Interviewer: What is the target, and where is the binder meant to sit?

Designer: It is a ribosomal protein/NADH dehydrogenase domain-containing protein from Saccharomycetales yeasts, possibly just one domain of it. The site spans strands, loops and a helix, and is rich in lysines and acidic residues.

Interviewer: The target sequence is: MSTKLVLSKSLRELRFFFSQTGSESAAVKSFLNKEYKTIKDSNPHLPVLIRECSNISPALIMRFEKGVEVKKSLDKLTEEEISSVLTKAIN

The starting binder, a 117-residue nanobody, is: QLQLVESGGGLVQAGGSMRLSCAASGFSDDTKTGWHRQAPGKQRELVAKILGEYIKYDDSVKGRFTISRDNTKNTVYLQMNSLKVEDTAVYYCAALDISYFPPRSYWGQGTQVTVSS

Co-folded model of the target and the binder:
Amino acid sequence: MSTKLVLSKSLRELRFFFSQTGSESAAVKSFLNKEYKTIKDSNPHLPVLIRECSNISPALIMRFEKGVEVKKSLDKLTEEEISSVLTKAIN
Amino acid sequence: QLQLVESGGGLVQAGGSMRLSCAASGFSDDTKTGWHRQAPGKQRELVAKILGEYIKYDDSVKGRFTISRDNTKNTVYLQMNSLKVEDTAVYYCAALDISYFPPRSYWGQGTQVTVSS
Repeated sequence: MSTKLVLSKSLRELRFFFSQTGSESAAVKSFLNKEYKTIKDSNPHLPVLIRECSNISPALIMRFEKGVEVKKSLDKLTEEEISSVLTKAIN
Repeated sequence: QLQLVESGGGLVQAGGSMRLSCAASGFSDDTKTGWHRQAPGKQRELVAKILGEYIKYDDSVKGRFTISRDNTKNTVYLQMNSLKVEDTAVYYCAALDISYFPPRSYWGQGTQVTVSS
């Protein structure tokens, strides 16, 4: 239904990590290729940092108010599941 | 280690219904859970999975099976309606914990579902 994804105001930063190569990062790269613009357009004040590194397992780090960080593995998740992890983080 | 125990399997007549339960020692919001099945002579296949609000069903069970999850009881359910003989299989509960790096997979021992014509 909605093509917007408004995230919690308590969320201060998103960081996506993945490797340039490796099949385990394919879903997160595809997700970002499709959804990065939507995320930025829906949350223009939220920094979304993309960290492509050698030999790294795909991950998402969410930083909240007061420096609280939550880290999730994106390995073995589909694009749709990655979206669900992100949307679950609101509120 | 996360422990998964299935229950609710058995013999059921085609067209009937059955509810499977998977009790876990603990789930969190970081735990993807689901059901797989393995029929005699076939490979284990996904039936349904749930992570947060996202739910996915195999096409062969869509509209007939419903996965649900009660995090307060650490239990995942599979409601199976309009059962067919082809649904006969051992059903396995599975979990993937994405708070680990790499993520950790867990399997139950399985429960037999037999659908008679």

How should I read the positions and outcomes?

Designer: Numbering runs sequentially along each chain, with no antibody scheme, and all mutations are in the binder. Every structure and outcome here is a computed prediction, not a measurement. Each variant is compared with the reference, meaning the best design so far.

Interviewer: What verdict would you give F101I?

Designer: Very unfavourable; predicted binding drops sharply. The binder's Phe101, in CDR3, lies against target Lys71, Lys72 and Ser73. With isoleucine there is no reliable bound arrangement, which suggests that this particular design depends on the ring's packing.

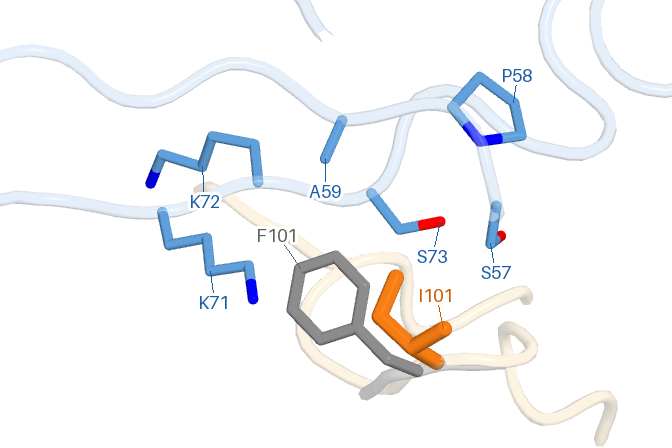
F101I laid onto the earlier pose, with the old side chain gray, the new one orange and target residues, including Lys71, Lys72 and Ser73, blue. Only one of the repeated predictions is pictured each time, with dashes for its possible hydrogen bonds; the discussion ignores those that don't recur across predictions.

Interviewer: If you tried I98F, what would you anticipate?

Designer: A large predicted decline. Ile98 in CDR3 makes a backbone-to-backbone hydrogen bond with target Ser73 and nestles against target Lys72, Ser73 and Leu77. The variant cannot be placed with confidence. Phenylalanine is hydrophobic too, but its shape may not fit there.

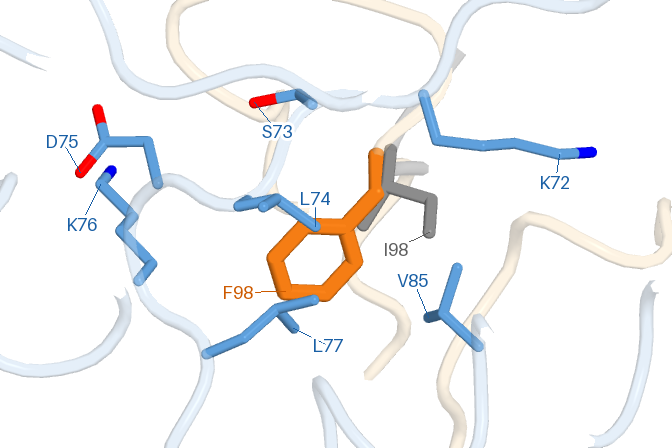
I98F laid onto the earlier pose, near target Lys72, Ser73 and Leu77.

Interviewer: Would K32R be an affinity-maturing change?

Designer: Yes, it is predicted to mature affinity, and this variant becomes the reference. Lys32 in CDR1 touches target Leu77 and forms a salt bridge with target Glu81. Arginine keeps the bridge, gives up the Leu77 contact and adds a hydrogen bond to the backbone of target Lys76. Its guanidinium group can serve several partners at once, which plausibly outweighs the binder's Pro103 losing contact with that lysine.

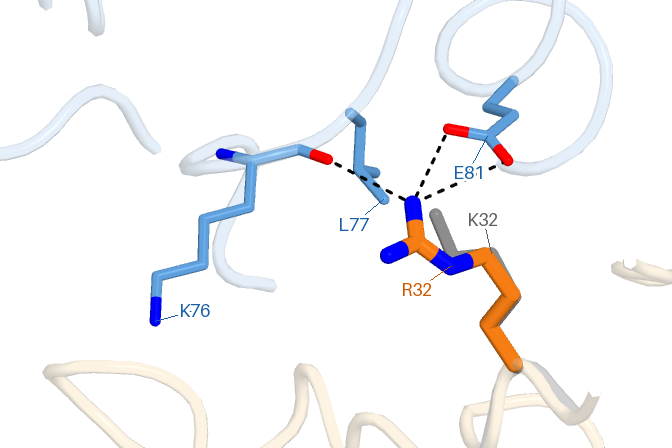
K32R with target Lys76, Leu77 and Glu81.

Interviewer: Does I98L represent an improvement?

Designer: No, a large regression in modelled binding. Leucine retains the backbone hydrogen bond to target Ser73 and the contact with target Leu77, but no longer packs against the serine. Taken with I98F, this suggests that isoleucine's shape, branched close to the backbone, matters beyond its hydrophobicity.

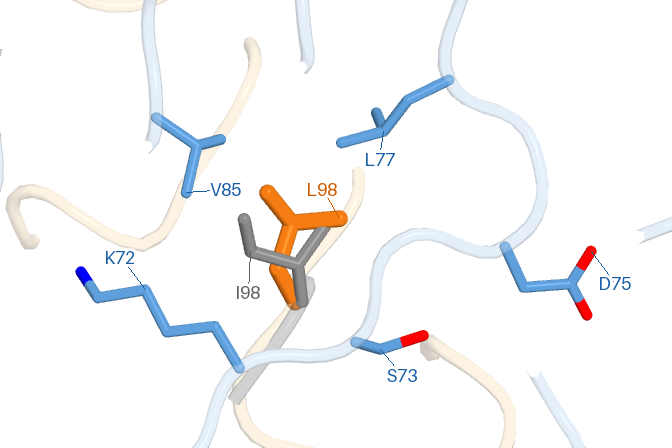
I98L with target Lys72, Ser73 and Leu77.

Interviewer: With Arg32 in the binder, does F101I strengthen, weaken or preserve binding?

Designer: It weakens it greatly, by this prediction. The reference's Phe101 reaches target Ala59 as well as Lys71, Lys72 and Ser73. Isoleucine again leaves the pose uncertain, so the arginine alone does not make this swap tolerable.

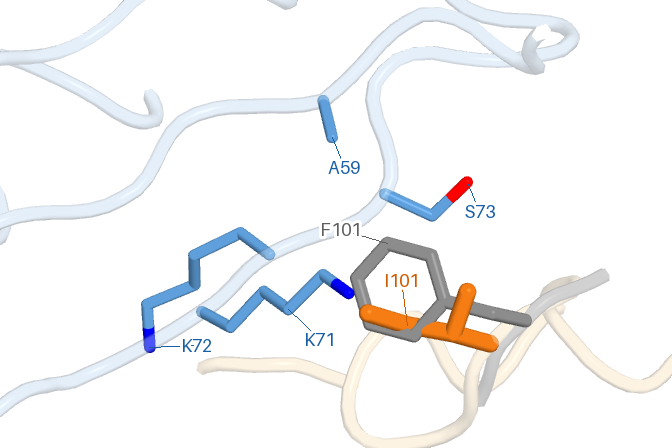
F101I laid onto the earlier pose, near target Ala59, Lys71, Lys72 and Ser73.

Interviewer: What is your verdict on S105R?

Designer: Unfavourable; computed binding goes down. Ser105 in CDR3 only grazes target Lys76, and so does arginine. A larger, positive side chain may be awkward beside a lysine, but the contacts do not explain the loss.

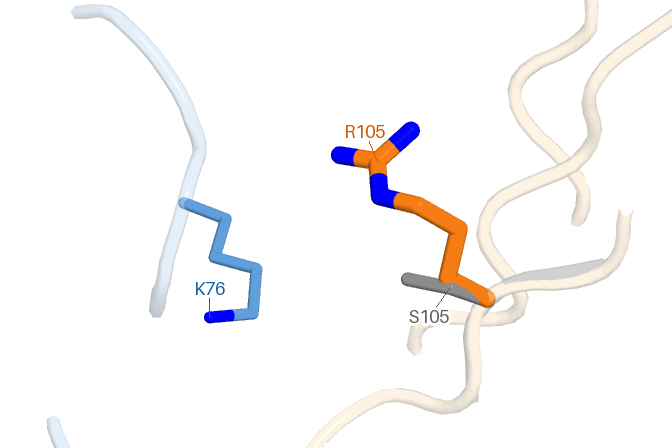
S105R beside target Lys76.

Interviewer: What outcome would you anticipate for F101D?

Designer: A steep decline in predicted binding. The binder's phenylalanine covers target Ala59 and the strand from Lys71 to Ser73, whereas aspartate yields no dependable complex. Nearby lysines do not guarantee that an acid fits: this position probably needs nonpolar packing, and burying a charge is costly.

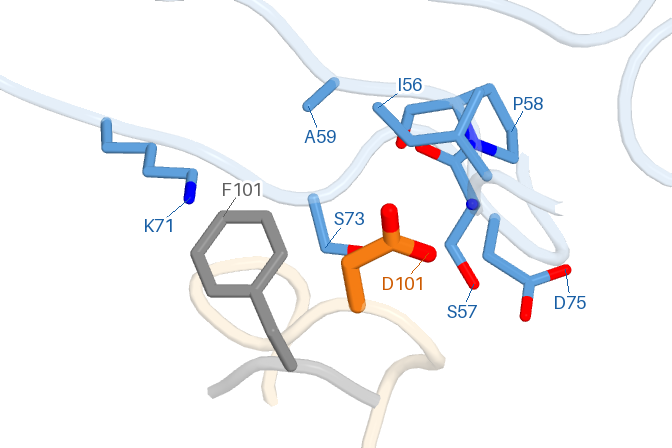
F101D laid onto the earlier pose, near target Ala59, Lys71, Ser73 and Asp75.

Interviewer: Would Y100S count as affinity maturation?

Designer: No, it is expected to erode affinity. Tyr100 in CDR3 has only a glancing contact with target Ser73, as does serine, so the interface offers no clear reason. The ring might help support the binder's own loop.

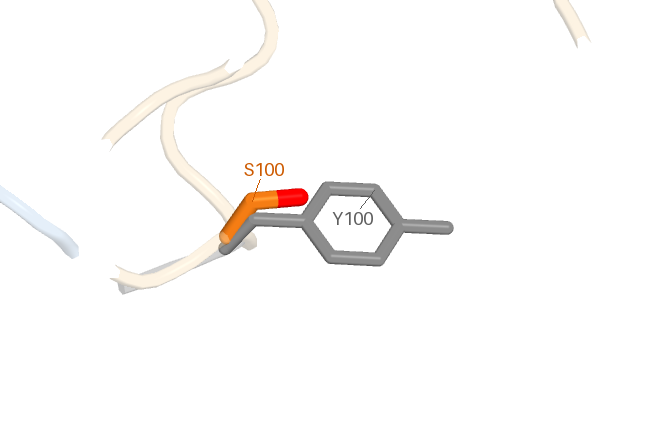
Y100S, with no target residue close enough to be drawn.

Interviewer: Is the S105Y variant an improvement?

Designer: No, a predicted regression. Tyrosine rests against target Lys76, which the binder's serine hardly reaches, yet the added contact brings no benefit. Since arginine also fares worse, a small residue may suit this position.

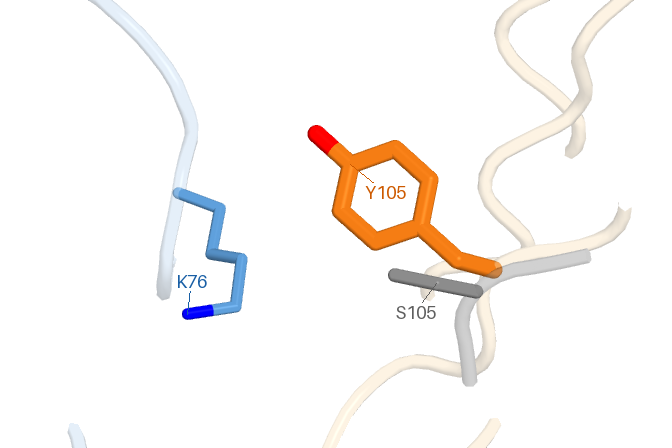
S105Y beside target Lys76.

Interviewer: What is your best estimate for P103Y?

Designer: It greatly weakens modelled binding. Pro103 in CDR3 sits against target Ser73 and Asp75, and with tyrosine no convincing pose emerges. Proline is compact and restricts the backbone, so the mutation may both loosen the loop and crowd the target.

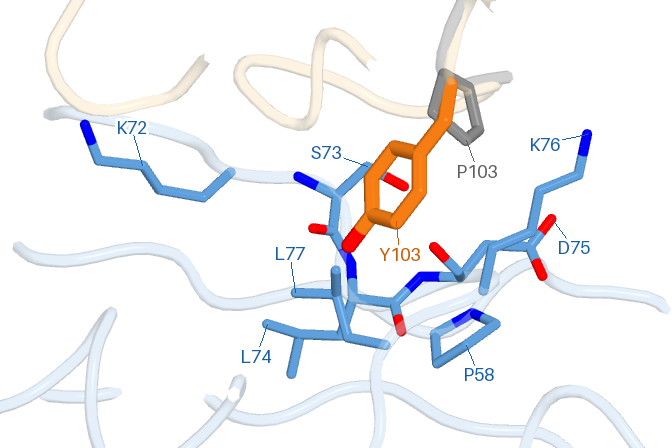
P103Y laid onto the earlier pose, near target Ser73, Asp75 and Lys76.

Interviewer: How would you judge L96D?

Designer: Strongly unfavourable; predicted binding falls a long way. Leu96 in CDR3 leans on target Lys76, while the aspartate variant has no trustworthy placement. Lysine has a long hydrocarbon stem beneath its charge, and nonpolar contact with it may be what counts here.

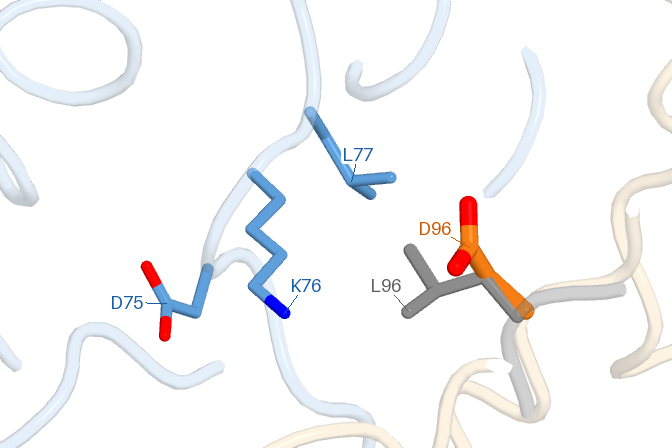
L96D with target Asp75, Lys76 and Leu77.

Interviewer: If you tried G52E, what would you expect?

Designer: A decline in computed binding. Gly52 in CDR2 just brushes target Ser84. Glutamate reaches target Lys88 and packs there without forming a salt bridge, so its charge may lose some water without gaining a partner.

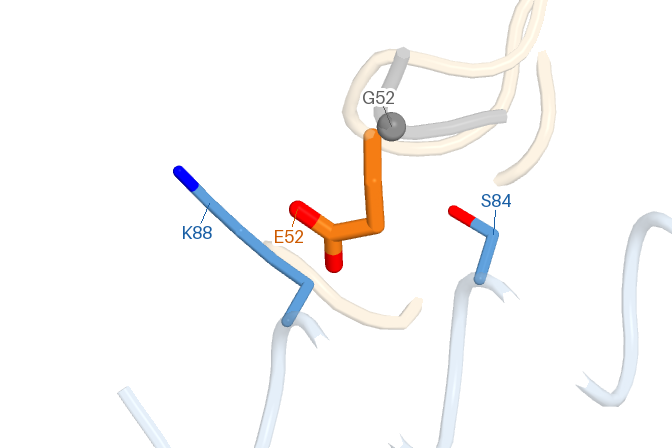
G52E with target Ser84 and Lys88.

Interviewer: Would R32H mature affinity?

Designer: No, it severely erodes predicted affinity. The binder's Arg32 links target Glu81 and the backbone of target Lys76, and with histidine the docking becomes uncertain. Histidine is shorter and mostly uncharged at neutral pH, so it probably cannot maintain that link.

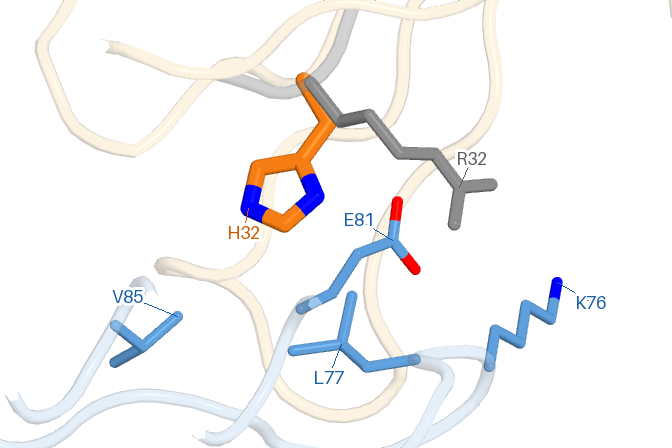
R32H with target Lys76, Leu77, Glu81 and Val85.

Interviewer: Does G52N improve on the reference?

Designer: Yes, it is a predicted improvement, and it joins K32R in the new reference. Where glycine scarcely meets the helix, asparagine hydrogen-bonds to the backbone of target Ser84 and lies against target Lys88, although the binder's Leu51 loses its backbone hydrogen bond to that serine. Glutamate also reaches the lysine, so the advantage probably comes from a shorter, neutral side chain that can donate a hydrogen bond.

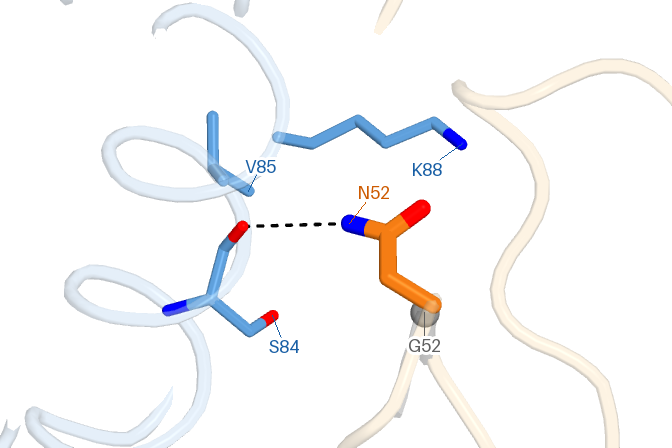
G52N with target Ser84, Val85 and Lys88.

Interviewer: Would you estimate that L96G strengthens, weakens or preserves binding?

Designer: It weakens it greatly, as modelled. Glycine removes the side chain that meets target Lys76, and no reliable pose remains. It may also make CDR3 floppier, but lost nonpolar packing would account for both this result and L96D.

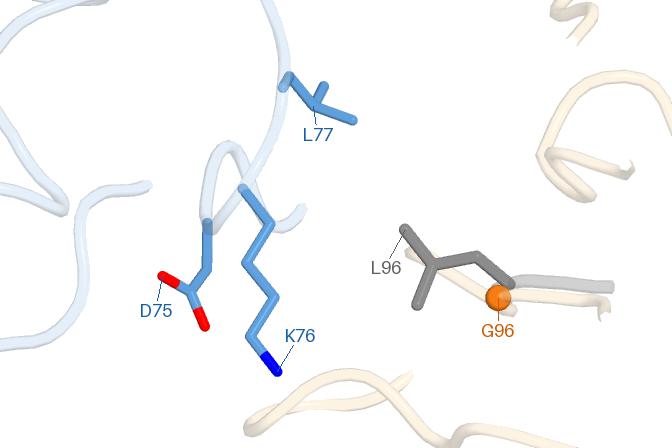
L96G with target Asp75, Lys76 and Leu77.

Interviewer: What verdict does L51T get?

Designer: Very unfavourable; expected binding goes far down. Leu51 in CDR2 presses against target Glu81, and the threonine variant cannot be positioned confidently. Being shorter and more polar, threonine may cover that part of the helix poorly.

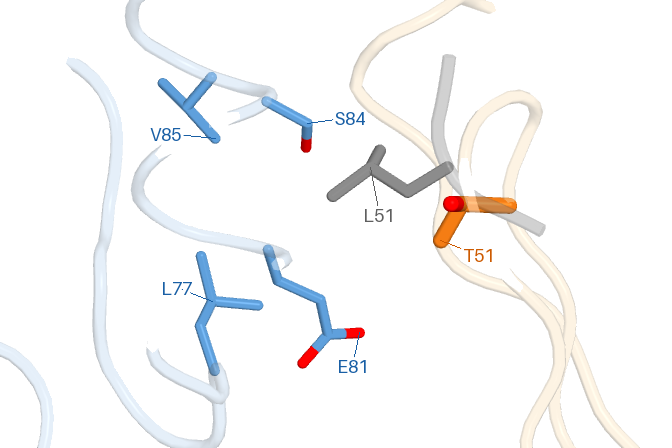
L51T with target Leu77, Glu81, Ser84 and Val85.

Interviewer: What would you anticipate from D30E?

Designer: A large decline in predicted binding. Asp30 in CDR1 forms a salt bridge with target Lys72. Glutamate carries the same charge, yet gives no dependable complex. Its extra methylene may upset the geometry of the bridge or of the loop.

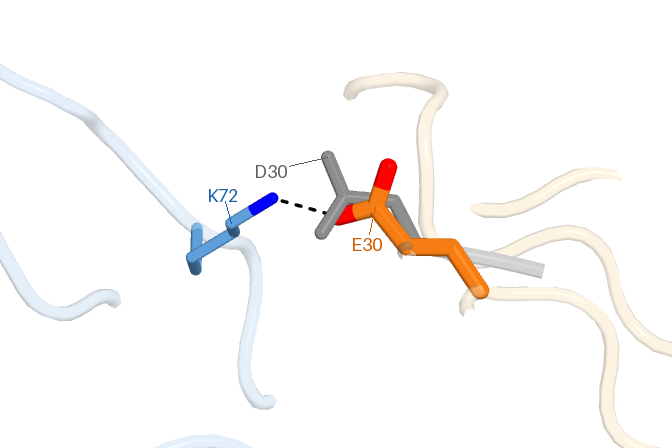
D30E beside target Lys72.

Interviewer: With Arg32 and Asn52 both in the binder, would F101I be affinity-maturing?

Designer: Yes, here it is predicted to mature affinity, and it is carried forward. Isoleucine keeps the packing against target Ala59, Lys72 and Ser73 but lets go of Lys71. Elsewhere, the binder's Asn52 gains a hydrogen bond to target Ser84, having previously bonded to its backbone. Only G52N separates this variant from the previous F101I variant, so asparagine may steady the complex enough for the smaller side chain to settle. A mutation's effect can reverse with its background.

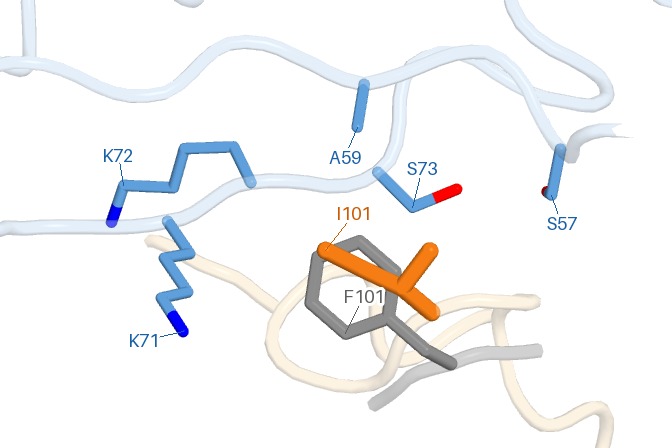
F101I with target Ser57, Ala59, Lys71, Lys72 and Ser73.

Interviewer: Which design ranks best overall?

Designer: The one combining K32R, G52N and F101I. Its predicted binding is far better than the starting design's, and its interface is modelled with confidence.

Its sequence is: QLQLVESGGGLVQAGGSMRLSCAASGFSDDTRTGWHRQAPGKQRELVAKILNEYIKYDDSVKGRFTISRDNTKNTVYLQMNSLKVEDTAVYYCAALDISYIPPRSYWGQGTQVTVSS

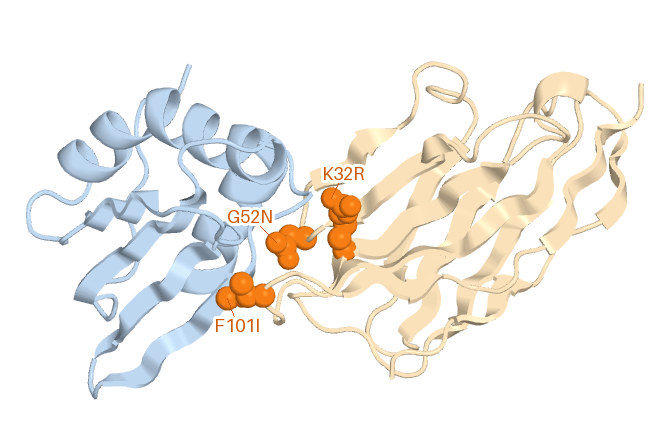
The whole final complex, with the target pale blue, the binder pale orange and the side chains changed by K32R, G52N and F101I as orange spheres.

Interviewer: So what does this target want from a binder?

Designer: Along the target's strand and loop from Lys72 to Leu77, the predictions favour closely fitted nonpolar side chains in CDR3: Leu96, Ile98 with its backbone bond to target Ser73, and Pro103. Binder position 101 also suits a hydrophobic residue, with isoleucine preferred over phenylalanine only once Asn52 is present.

Around that patch, they favour polar groups with the right reach. Binder Asp30 pairs with target Lys72, binder Arg32 joins target Glu81 to the Lys76 backbone, and binder Asn52 offers a neutral amide to target Ser84. Leucine is preferred to threonine at binder position 51, against the helix. The binder's Asp29, Lys49 and Tyr54 also contact that helix, though no variant tests them.

The predictions disfavour acids at binder positions 52, 96 and 101, bulky replacements at 103 and 105, and cutting back the side chains at 96 and 100. They also argue against assuming that a similar residue is safe, since both I98L and D30E cost a great deal of modelled binding.